The starting design is a nanobody modelled against a bacterial DUF2384 domain-containing protein, resting on the target's helices and an adjoining loop.

Target sequence: MAMRVQTKPQPRPAAVLGKALIRAAGSLGLTQAEVAAVVGSSAASVSRTFAGGRGVDPDSAEGRLALLFVRVFRSLDALVGGDGAKARLWLDADNRHLGGNPRRLLGTAQGLVHVAEYLDAMRGTL

Starting nanobody: QVQLQESGGGLVQAGGSLRLSCAASGNIELLIIMGWYRQAPGKEREFVAAIKGERITKYADSVKGRFTISRDNAKNTVYLQMNSLKPEDTAVYYCASTLSGYWGQGTQVTVSS

Modelled complex:
Amino acid sequence: MAMRVQTKPQPRPAAVLGKALIRAAGSLGLTQAEVAAVVGSSAASVSRTFAGGRGVDPDSAEGRLALLFVRVFRSLDALVGGDGAKARLWLDADNRHLGGNPRRLLGTAQGLVHVAEYLDAMRGTL
Amino acid sequence: QVQLQESGGGLVQAGGSLRLSCAASGNIELLIIMGWYRQAPGKEREFVAAIKGERITKYADSVKGRFTISRDNAKNTVYLQMNSLKPEDTAVYYCASTLSGYWGQGTQVTVSS
């Protein structure tokens, strides 16, 4: 058992982000291949993160994209009132404002930013 | 994927009332947040009201207390009840699926003095 501070351990930032990425991807129904495209990592690296063998460093390029993807999930989840099925339907449907399928847009850095900004704007309206 | 059709527009005297309807068809599961927007001649399209689910609503300040958005999910229809109408409410009114960017073709509302 690892030696602990008297109250409770502080989670490592990379482990926290790795867990957030897994949760967001699972909630939105992304495959590991799709996650790899979103965060700009290899399929092998993503597989290790999902298996619990690797965190995601928030200060890395991968980590910055992962943080943005987690923000997409949080914004969409808030807009749909926690209804994961509705979130997945939105992600898979043609979106005439975004000019395409949001799930496909997540796979490029430009598309990911566009989706995140769009959802943040929509949260502000409601 | 989603088709939206507005109805219920027309000519009404100031102080009068009108009820707009927006019938939805297609992939109606995408209709998470529905809204009404309007565009007067020479102006940009502006937000009027939105509804999430059947009860969570938001209104533009210019219509609060006069307009009511409601939704009948069994009929896949969204309504805008417009009371105490003013000439400045004159516009084409559009129904929209706010998150997905689907729009109806619009219905004209004209409020005469």
């Amino acid at each position: 058992m690892a030696m602990r501070v008297q109250t409770k351990p502080q989670p490592r930032p990379a482990a926290v982000l790795g867990k957030a990425l897994i949760r967001a991807a699972g909630s939105l129904g992304l495959t590991q291949a799709e996650v790899a495209a979103v965060v700009g990592s290899s399929a092998a690296s993503v597989s290790r993160t999902f298996a619990g063998g690797r965190g995601v460093d928030p200060d890395s390029a991968e980590g910055r994209l992962a943080l943005l993807f987690v923000r997409v999930f949080r914004s969409l989840d808030a807009l749909v009132g926690g209804d994961g099925a509705k979130a997945r339907l939105w992600l898979d449907a043609d979106n005439r404002h975004l000019g395409g399928n949001p799930r496909r847009l997540l796979g490029t850095a430009q598309g990911l930013v566009h989706v995140a900004e769009y959802l943040d704007a929509m949260r502000g309206t409601l | 994927q989603v088709q939206l059709q507005e109805s219920g527009g027309g000519l009404v005297q100031a102080g009068g009332s009108l009820r707009l309807s927006c019938a939805a068809s297609g992939n109606i599961e995408l209709l998470i947040i529905m809204g009404w927007y309007r565009q007067a001649p020479g102006k940009e399209r502006e937000f009027v009201a939105a509804i999430k689910g059947e009860r969570i609503t938001k209104y533009a300040d210019s219509v609060k207390g006069r307009f009511t958005i409601s939704r009948d999910n069994a009929k896949n229809t969204v309504y805008l009840q417009m009371n105490s109408l003013k000439p400045e409410d004159t516009a084409v009114y559009y129904c929209a699926s706010t998150l997905s960017g689907y729009w109806g073709q619009g219905t004209q509302v004209t409020v005469s003095s």

Residues are numbered sequentially along each chain, not by an antibody scheme. All structures and outcomes here are computed, with each change judged by how a structure prediction model rates the interface, and nothing is measured.

In CDR1, Glu29 and Leu30 lie against the target's Leu89, Ile32 against Val80 and Lys86, and Ile33 against Leu126. The nanobody's Phe47 and Lys58 meet the target's tail around Thr125, while its Lys52 hydrogen-bonds to the backbone of Ala78. CDR3 uses its own backbone to bond with the target's Trp90, Asn95, Arg96 and Tyr118, and sets Leu99 against Trp90 and Met122. Each variant is made from, and compared with, the best design so far.

What does E29W/G101N do to the starting design? It ranks lower. The nanobody's Glu29 had rested on the target's Leu89, and Gly101 had only grazed the Asn95 to His97 loop and Tyr118. Both replacements add bulk, and the model no longer places the nanobody reliably, so neither change can be singled out.

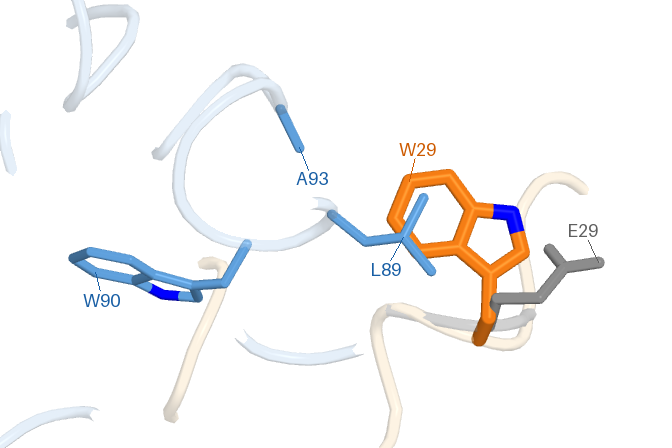
E29W, laid onto the earlier design's pose, near the target's Leu89, Trp90 and Ala93, with the old side chain gray, the new one orange and target residues blue. Dashes in these pictures mark polar contacts in a single prediction; the text goes by what most predictions agree on, which may be fewer bonds.

How does K52R/T98L fare? Predicted affinity is higher, and both changes carry forward. Where Lys52 bonded to the backbone of the target's Ala78, Arg52 also reaches that of Leu79, as suits a broad guanidinium group with several hydrogen-bond donors. Leu98 keeps threonine's backbone bond to the target's Tyr118 and adds hydrophobic contact with Met122. Either gain could contribute.

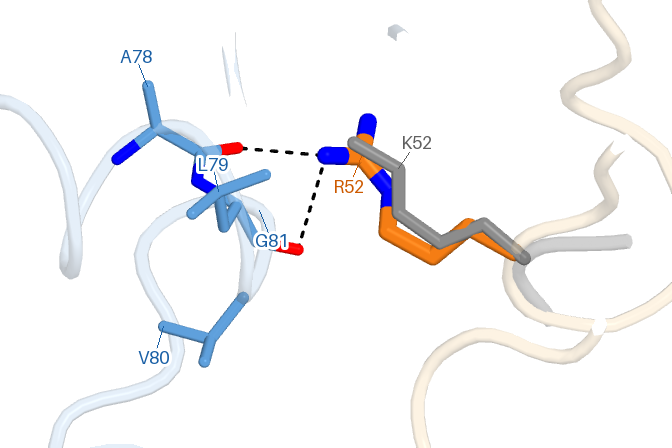
K52R beside the target's Ala78, Leu79, Val80 and Gly81.

What follows from R52K/L98Q? This variant ranks lower. Lys52 gives up the bond to the target's Leu79, and polar Gln98 keeps the backbone bond to Tyr118 but leaves Met122. The nanobody's Ile33 also slips off Leu79. Its Tyr102 gains a bond to the target's Asp94 backbone, apparently too little to compensate.

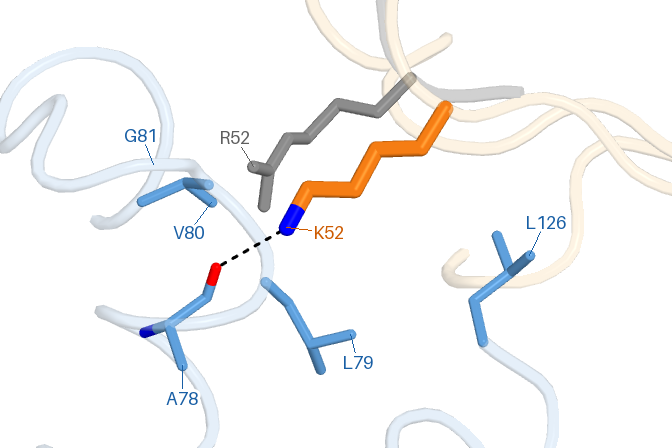
R52K with the target's Ala78 to Gly81 and Leu126.

What is the effect of L98W/L99F in CDR3? Predicted affinity is much lower, with no dependable pose. Leu98 had lain on the target's Met122, and Leu99 had nestled among Leu79, Trp90 and Met122. The replacements are still hydrophobic, so the size and rigidity of the neighbouring rings are the likelier problem.

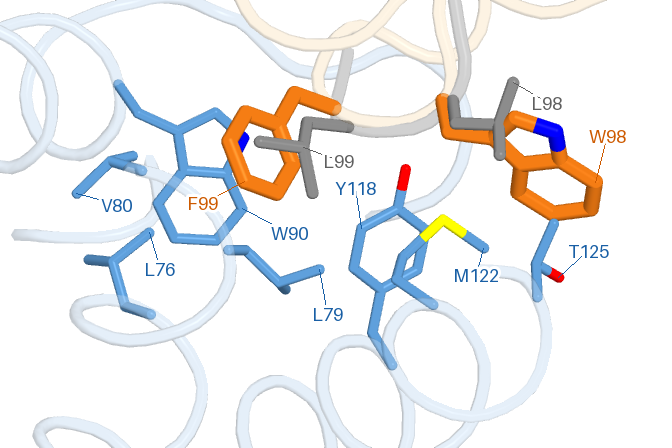
L98W/L99F among the target's Leu79, Trp90, Tyr118 and Met122.

Where does I32W/I56L land? It ranks higher and becomes the best design so far. Trp32 keeps isoleucine's contacts with the target's Val80 and Lys86, and its larger ring extends to Trp90. Neither Ile56 nor Leu56 touches the target consistently. The visible gain is therefore at position 32, though the changes are not tested apart.

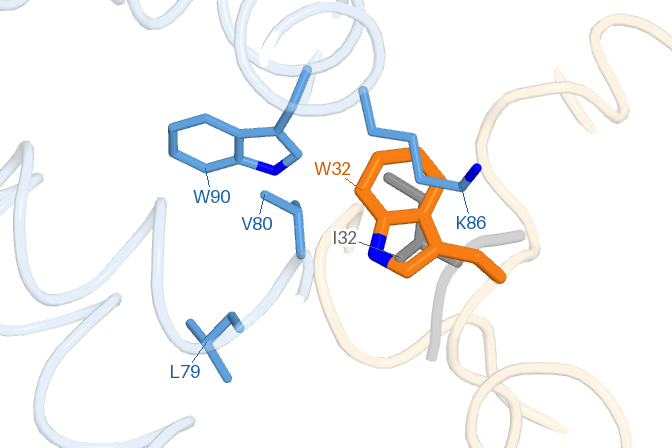
I32W near the target's Leu79, Val80, Lys86 and Trp90.

What happens with L30Y/S100F? Predicted affinity is higher, and both changes are kept. Tyr30 sits on the target's Ala93 as leucine did. Ser100 had offered only a backbone bond to the target's Arg96, whereas Phe100 retains that bond and lays its ring across Leu89, Trp90 and Ala93. Covering this nonpolar patch is a plausible source of the gain.

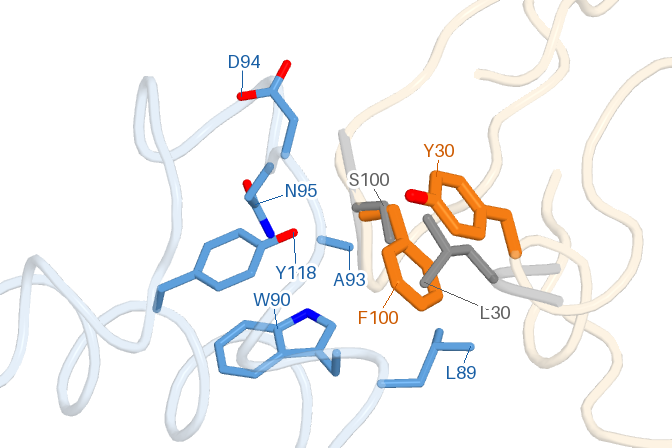
L30Y/S100F by the target's Leu89, Trp90 and Ala93.

How does W32P/F100N compare? It ranks far lower, and the model finds no trustworthy pose. Trp32, by now resting mainly on the target's Lys86, gives way to a proline that constrains the CDR1 backbone. Asn100 puts a small polar amide where a ring had covered Leu89, Trp90 and Ala93. Either could be costly.

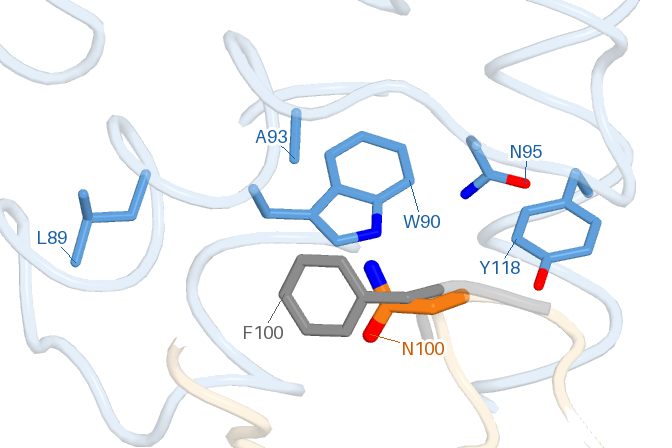
F100N facing the target's Leu89, Trp90, Ala93 and Asn95.

What comes of E29Y/Y102F? Predicted affinity is much lower. Tyr29 lies on the target's Leu89 just as glutamate did. Phe102, lacking tyrosine's hydroxyl, loses the bond to the Asp94 backbone and drifts from Arg96. The nanobody's Phe100 also loses its backbone bond to Arg96, and Leu98 leaves Leu126, although Ile33 gains Leu79. CDR3 seems to loosen, but the change at 29 may share responsibility.

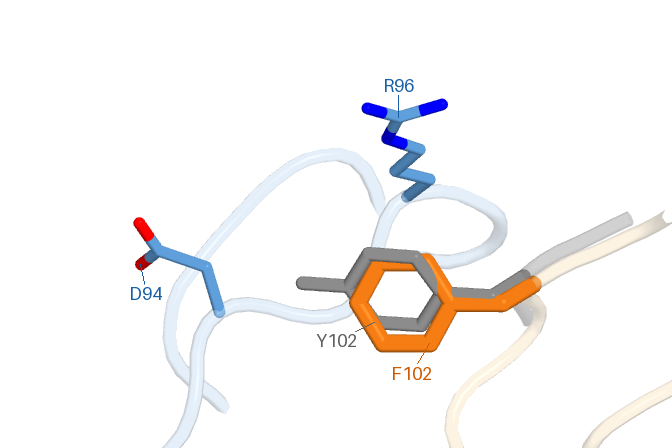
Y102F next to the target's Asp94 and Arg96.

What does I33T/L99P bring? The variant ranks far lower and has no settled pose. Thr33 shortens and polarizes a side chain that had touched the target's Leu126. Leu99 had pressed on Leu79 and Trp90 while its backbone bonded to Trp90, Asn95 and Tyr118. Proline has no backbone NH to donate and restricts the loop's shape, so it probably disturbs that network.

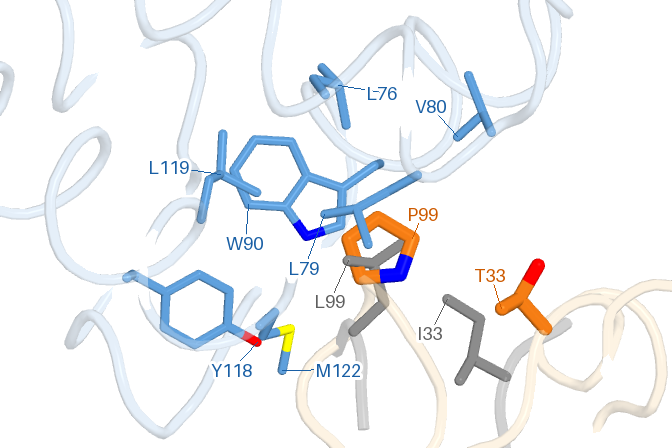
I33T/L99P with the target's Leu79, Trp90, Tyr118 and Met122.

How does the design respond to W32I/F100N? Its predicted affinity is much lower, again without a reliable pose. Trp32 had contacted the target's Lys86, and Phe100 the patch around Trp90. Because isoleucine at 32 supported a pose in earlier designs, suspicion falls on Asn100, which this variant shares with W32P/F100N.

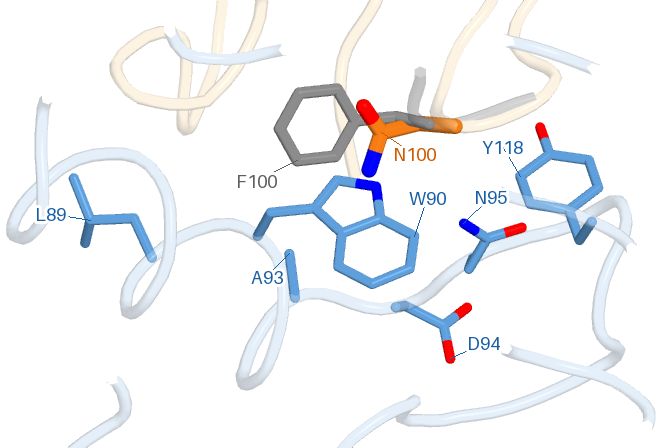
F100N near the target's Leu89, Trp90 and Ala93 to Asn95.

What about W32I/L98K/G101S? It ranks higher, and all three changes carry forward. Ile32 still meets the target's Lys86, so tryptophan is dispensable here. Lys98 keeps the backbone bond to Tyr118 and trades leucine's contact with Leu126 for one with Met122, while bonding to both the side chain and backbone of Thr125. A long hydrocarbon stem with a polar tip suits that mixed surface. Ser101, like glycine, only brushes the target.

Elsewhere, the nanobody's Ile33 gains Leu79, while Lys58, Phe100 and Tyr102 lose their bonds to Thr125, Arg96 and Asp94, respectively. Those bonds are evidently not essential in this setting, so their loss may not fully explain the E29Y/Y102F result.

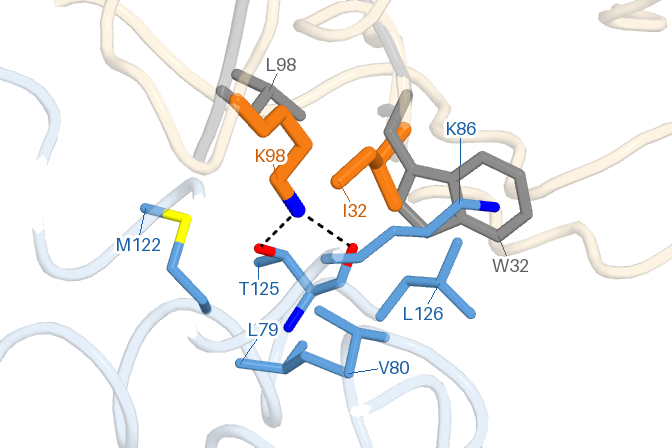
W32I/L98K with the target's Val80, Lys86, Met122, Thr125 and Leu126.

What is the result of Y30L/R52N/S101A? Predicted affinity is much lower, and the pose becomes uncertain. Tyr30 had covered the target's Leu89 and Ala93, while Ser101 made little contact. Leucine served at 30 in earlier designs, which makes Asn52 the stronger suspect: it is probably too short to reach the Ala78 and Leu79 backbone as arginine does.

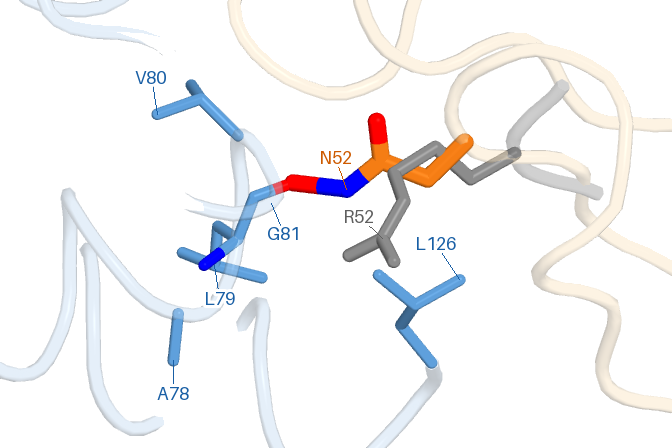
R52N by the target's Ala78 to Gly81 and Leu126.

Where does A50Y/L99D/F100E rank? It comes out far lower, with no dependable pose. Leu99 and Phe100 had both pressed on the target's Trp90, and burying carboxylates against such a nonpolar surface should be costly. Tyr50 also adds bulk where alanine had only skimmed Thr125 and Leu126.

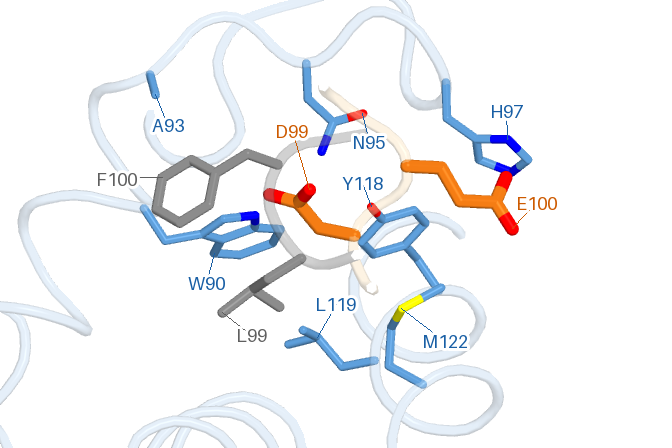
L99D/F100E, laid onto the earlier design's pose, near the target's Trp90, Ala93, Tyr118 and Met122.

How does L56A/L99T/F100Y turn out? Predicted affinity is much lower, and the model cannot settle on a placement. Leu56 had been only marginally in contact with the target's Leu126. Thr99 offers Trp90 less hydrophobic surface than leucine, and Tyr100 brings a hydroxyl to the patch phenylalanine had covered. With these changes combined, tyrosine's own effect stays unknown.

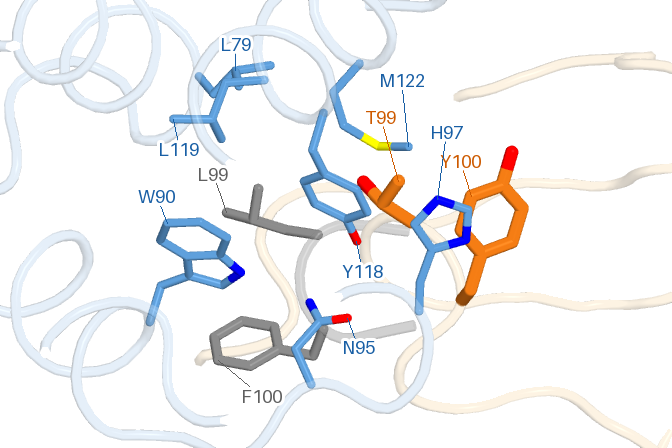
L99T/F100Y, laid onto the earlier design's pose, by the target's Leu79, Trp90, Asn95 and Tyr118.

What does R52K/S101G do? It ranks far lower. Lys52 keeps the bond to the target's Ala78 and picks up contact with Leu126, but loses the bond to Leu79, as it did before. Gly101 remains peripheral, and the nanobody's Trp103 gains a bond to the target's His97. The result fits a preference for arginine at 52, though these modest shifts do not explain so large a drop.

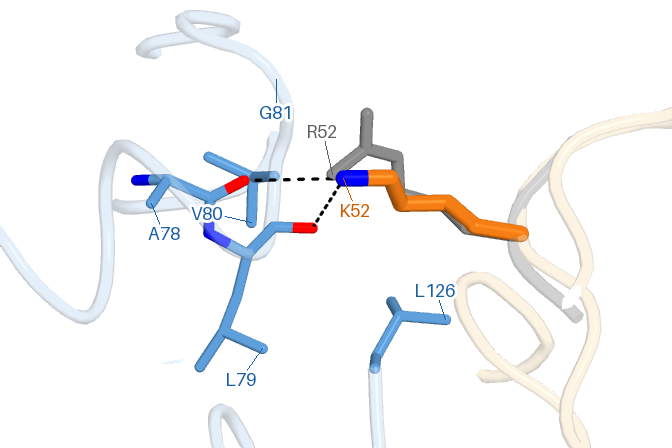
R52K alongside the target's Ala78, Leu79 and Leu126.

How does R52I/F100G perform? Its predicted affinity is much lower, and no reliable pose emerges. The Ile52 side chain cannot donate arginine's hydrogen bonds to the target's Ala78 and Leu79. Gly100 removes the ring from Leu89, Trp90 and Ala93 and makes CDR3 more flexible. Separate anchors are probably weakened together.

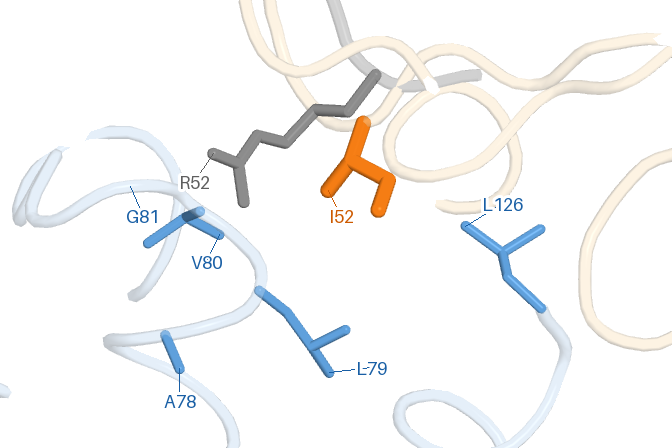
R52I facing the target's Ala78 to Gly81 and Leu126.

What happens under R52K/L56N/F100D? The variant ranks far lower, without a convincing pose. Arg52 had bonded to the target's Ala78 and Leu79, and Leu56 had just grazed Leu126. Other variants retain a pose with Lys52, so its loss here more likely involves Asp100, which brings charge to the nonpolar patch around Trp90. Asn56 is not ruled out.

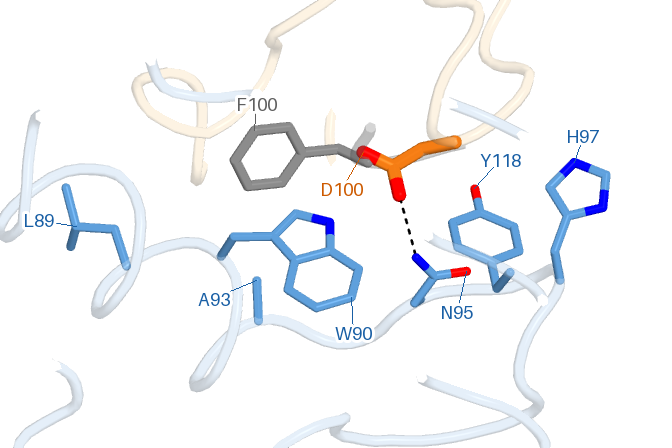
F100D near the target's Leu89, Trp90, Ala93 and Asn95.

What effect does Y30W/A50S have? Predicted affinity is much lower, and the placement is uncertain. Tyr30 had lain on the target's Leu89 and Ala93, and Ala50 had made only glancing contact with Thr125 and Leu126. Tryptophan may be too broad for that spot, or serine may disturb the nanobody itself. The contacts do not settle it.

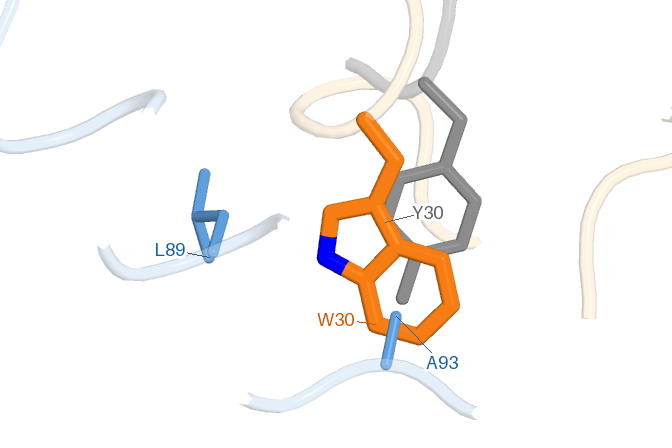
Y30W beside the target's Leu89 and Ala93.

How does I33A/L99M/S101P fare? It ranks far lower, with no trustworthy pose. Ala33 is probably too small to bridge the target's Leu79 and Leu126 as isoleucine did. Met99 replaces the branched leucine on Trp90 with a more flexible chain, and Pro101, though at a lightly contacting position, may bend CDR3 away from its backbone partners.

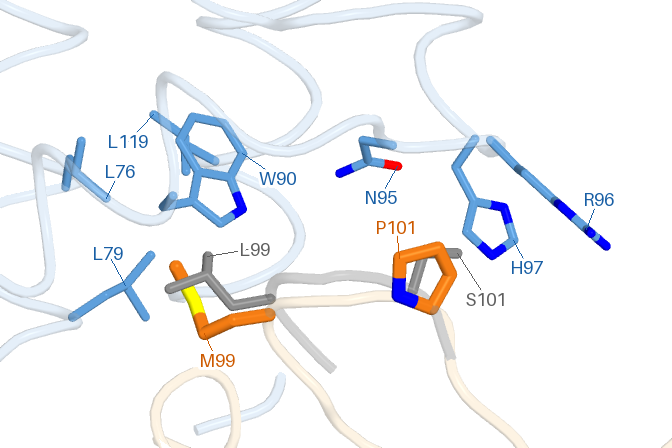
L99M/S101P with the target's Leu79, Trp90 and Asn95 to His97.

The best design overall is the one produced by W32I/L98K/G101S. It differs from the start by L30Y/K52R/I56L/T98K/S100F/G101S, ranks far higher, and has a confidently predicted interface.

Final nanobody: QVQLQESGGGLVQAGGSLRLSCAASGNIEYLIIMGWYRQAPGKEREFVAAIRGERLTKYADSVKGRFTISRDNAKNTVYLQMNSLKPEDTAVYYCASKLFSYWGQGTQVTVSS

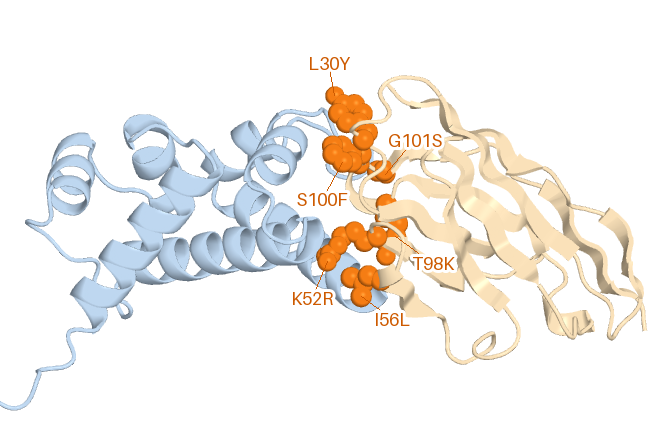
The whole final complex, with the target pale blue, the nanobody pale orange and the side chains that differ from the start as orange spheres.

For this target, the predictions favor a hydrophobic CDR3 centre held by backbone hydrogen bonds. The nanobody's Leu99 rests on the target's Trp90 and bonds to Trp90, Asn95 and Tyr118, while Phe100 covers Leu89, Trp90 and Ala93. Long hydrogen-bond donors are favored on either side: Arg52 for the target's Ala78 and Leu79 backbone, and Lys98 for Thr125, with its stem on Met122. In CDR1, Tyr30 on Leu89 and Ala93, isoleucine or tryptophan at 32 on Lys86, and Ile33 between Leu79 and Leu126 supply nonpolar contact. The nanobody's Phe47 and Lys58 hold the target's tail.

The predictions disfavor replacing Leu99 or Arg52, exchanging Phe100 for small polar or acidic residues, shrinking Ile33, putting proline in the contacting loops, and adding bulky rings at 29 or 98. Since every variant combines changes, these preferences are inferred from recurring patterns, and they are best supported at positions 52, 99 and 100.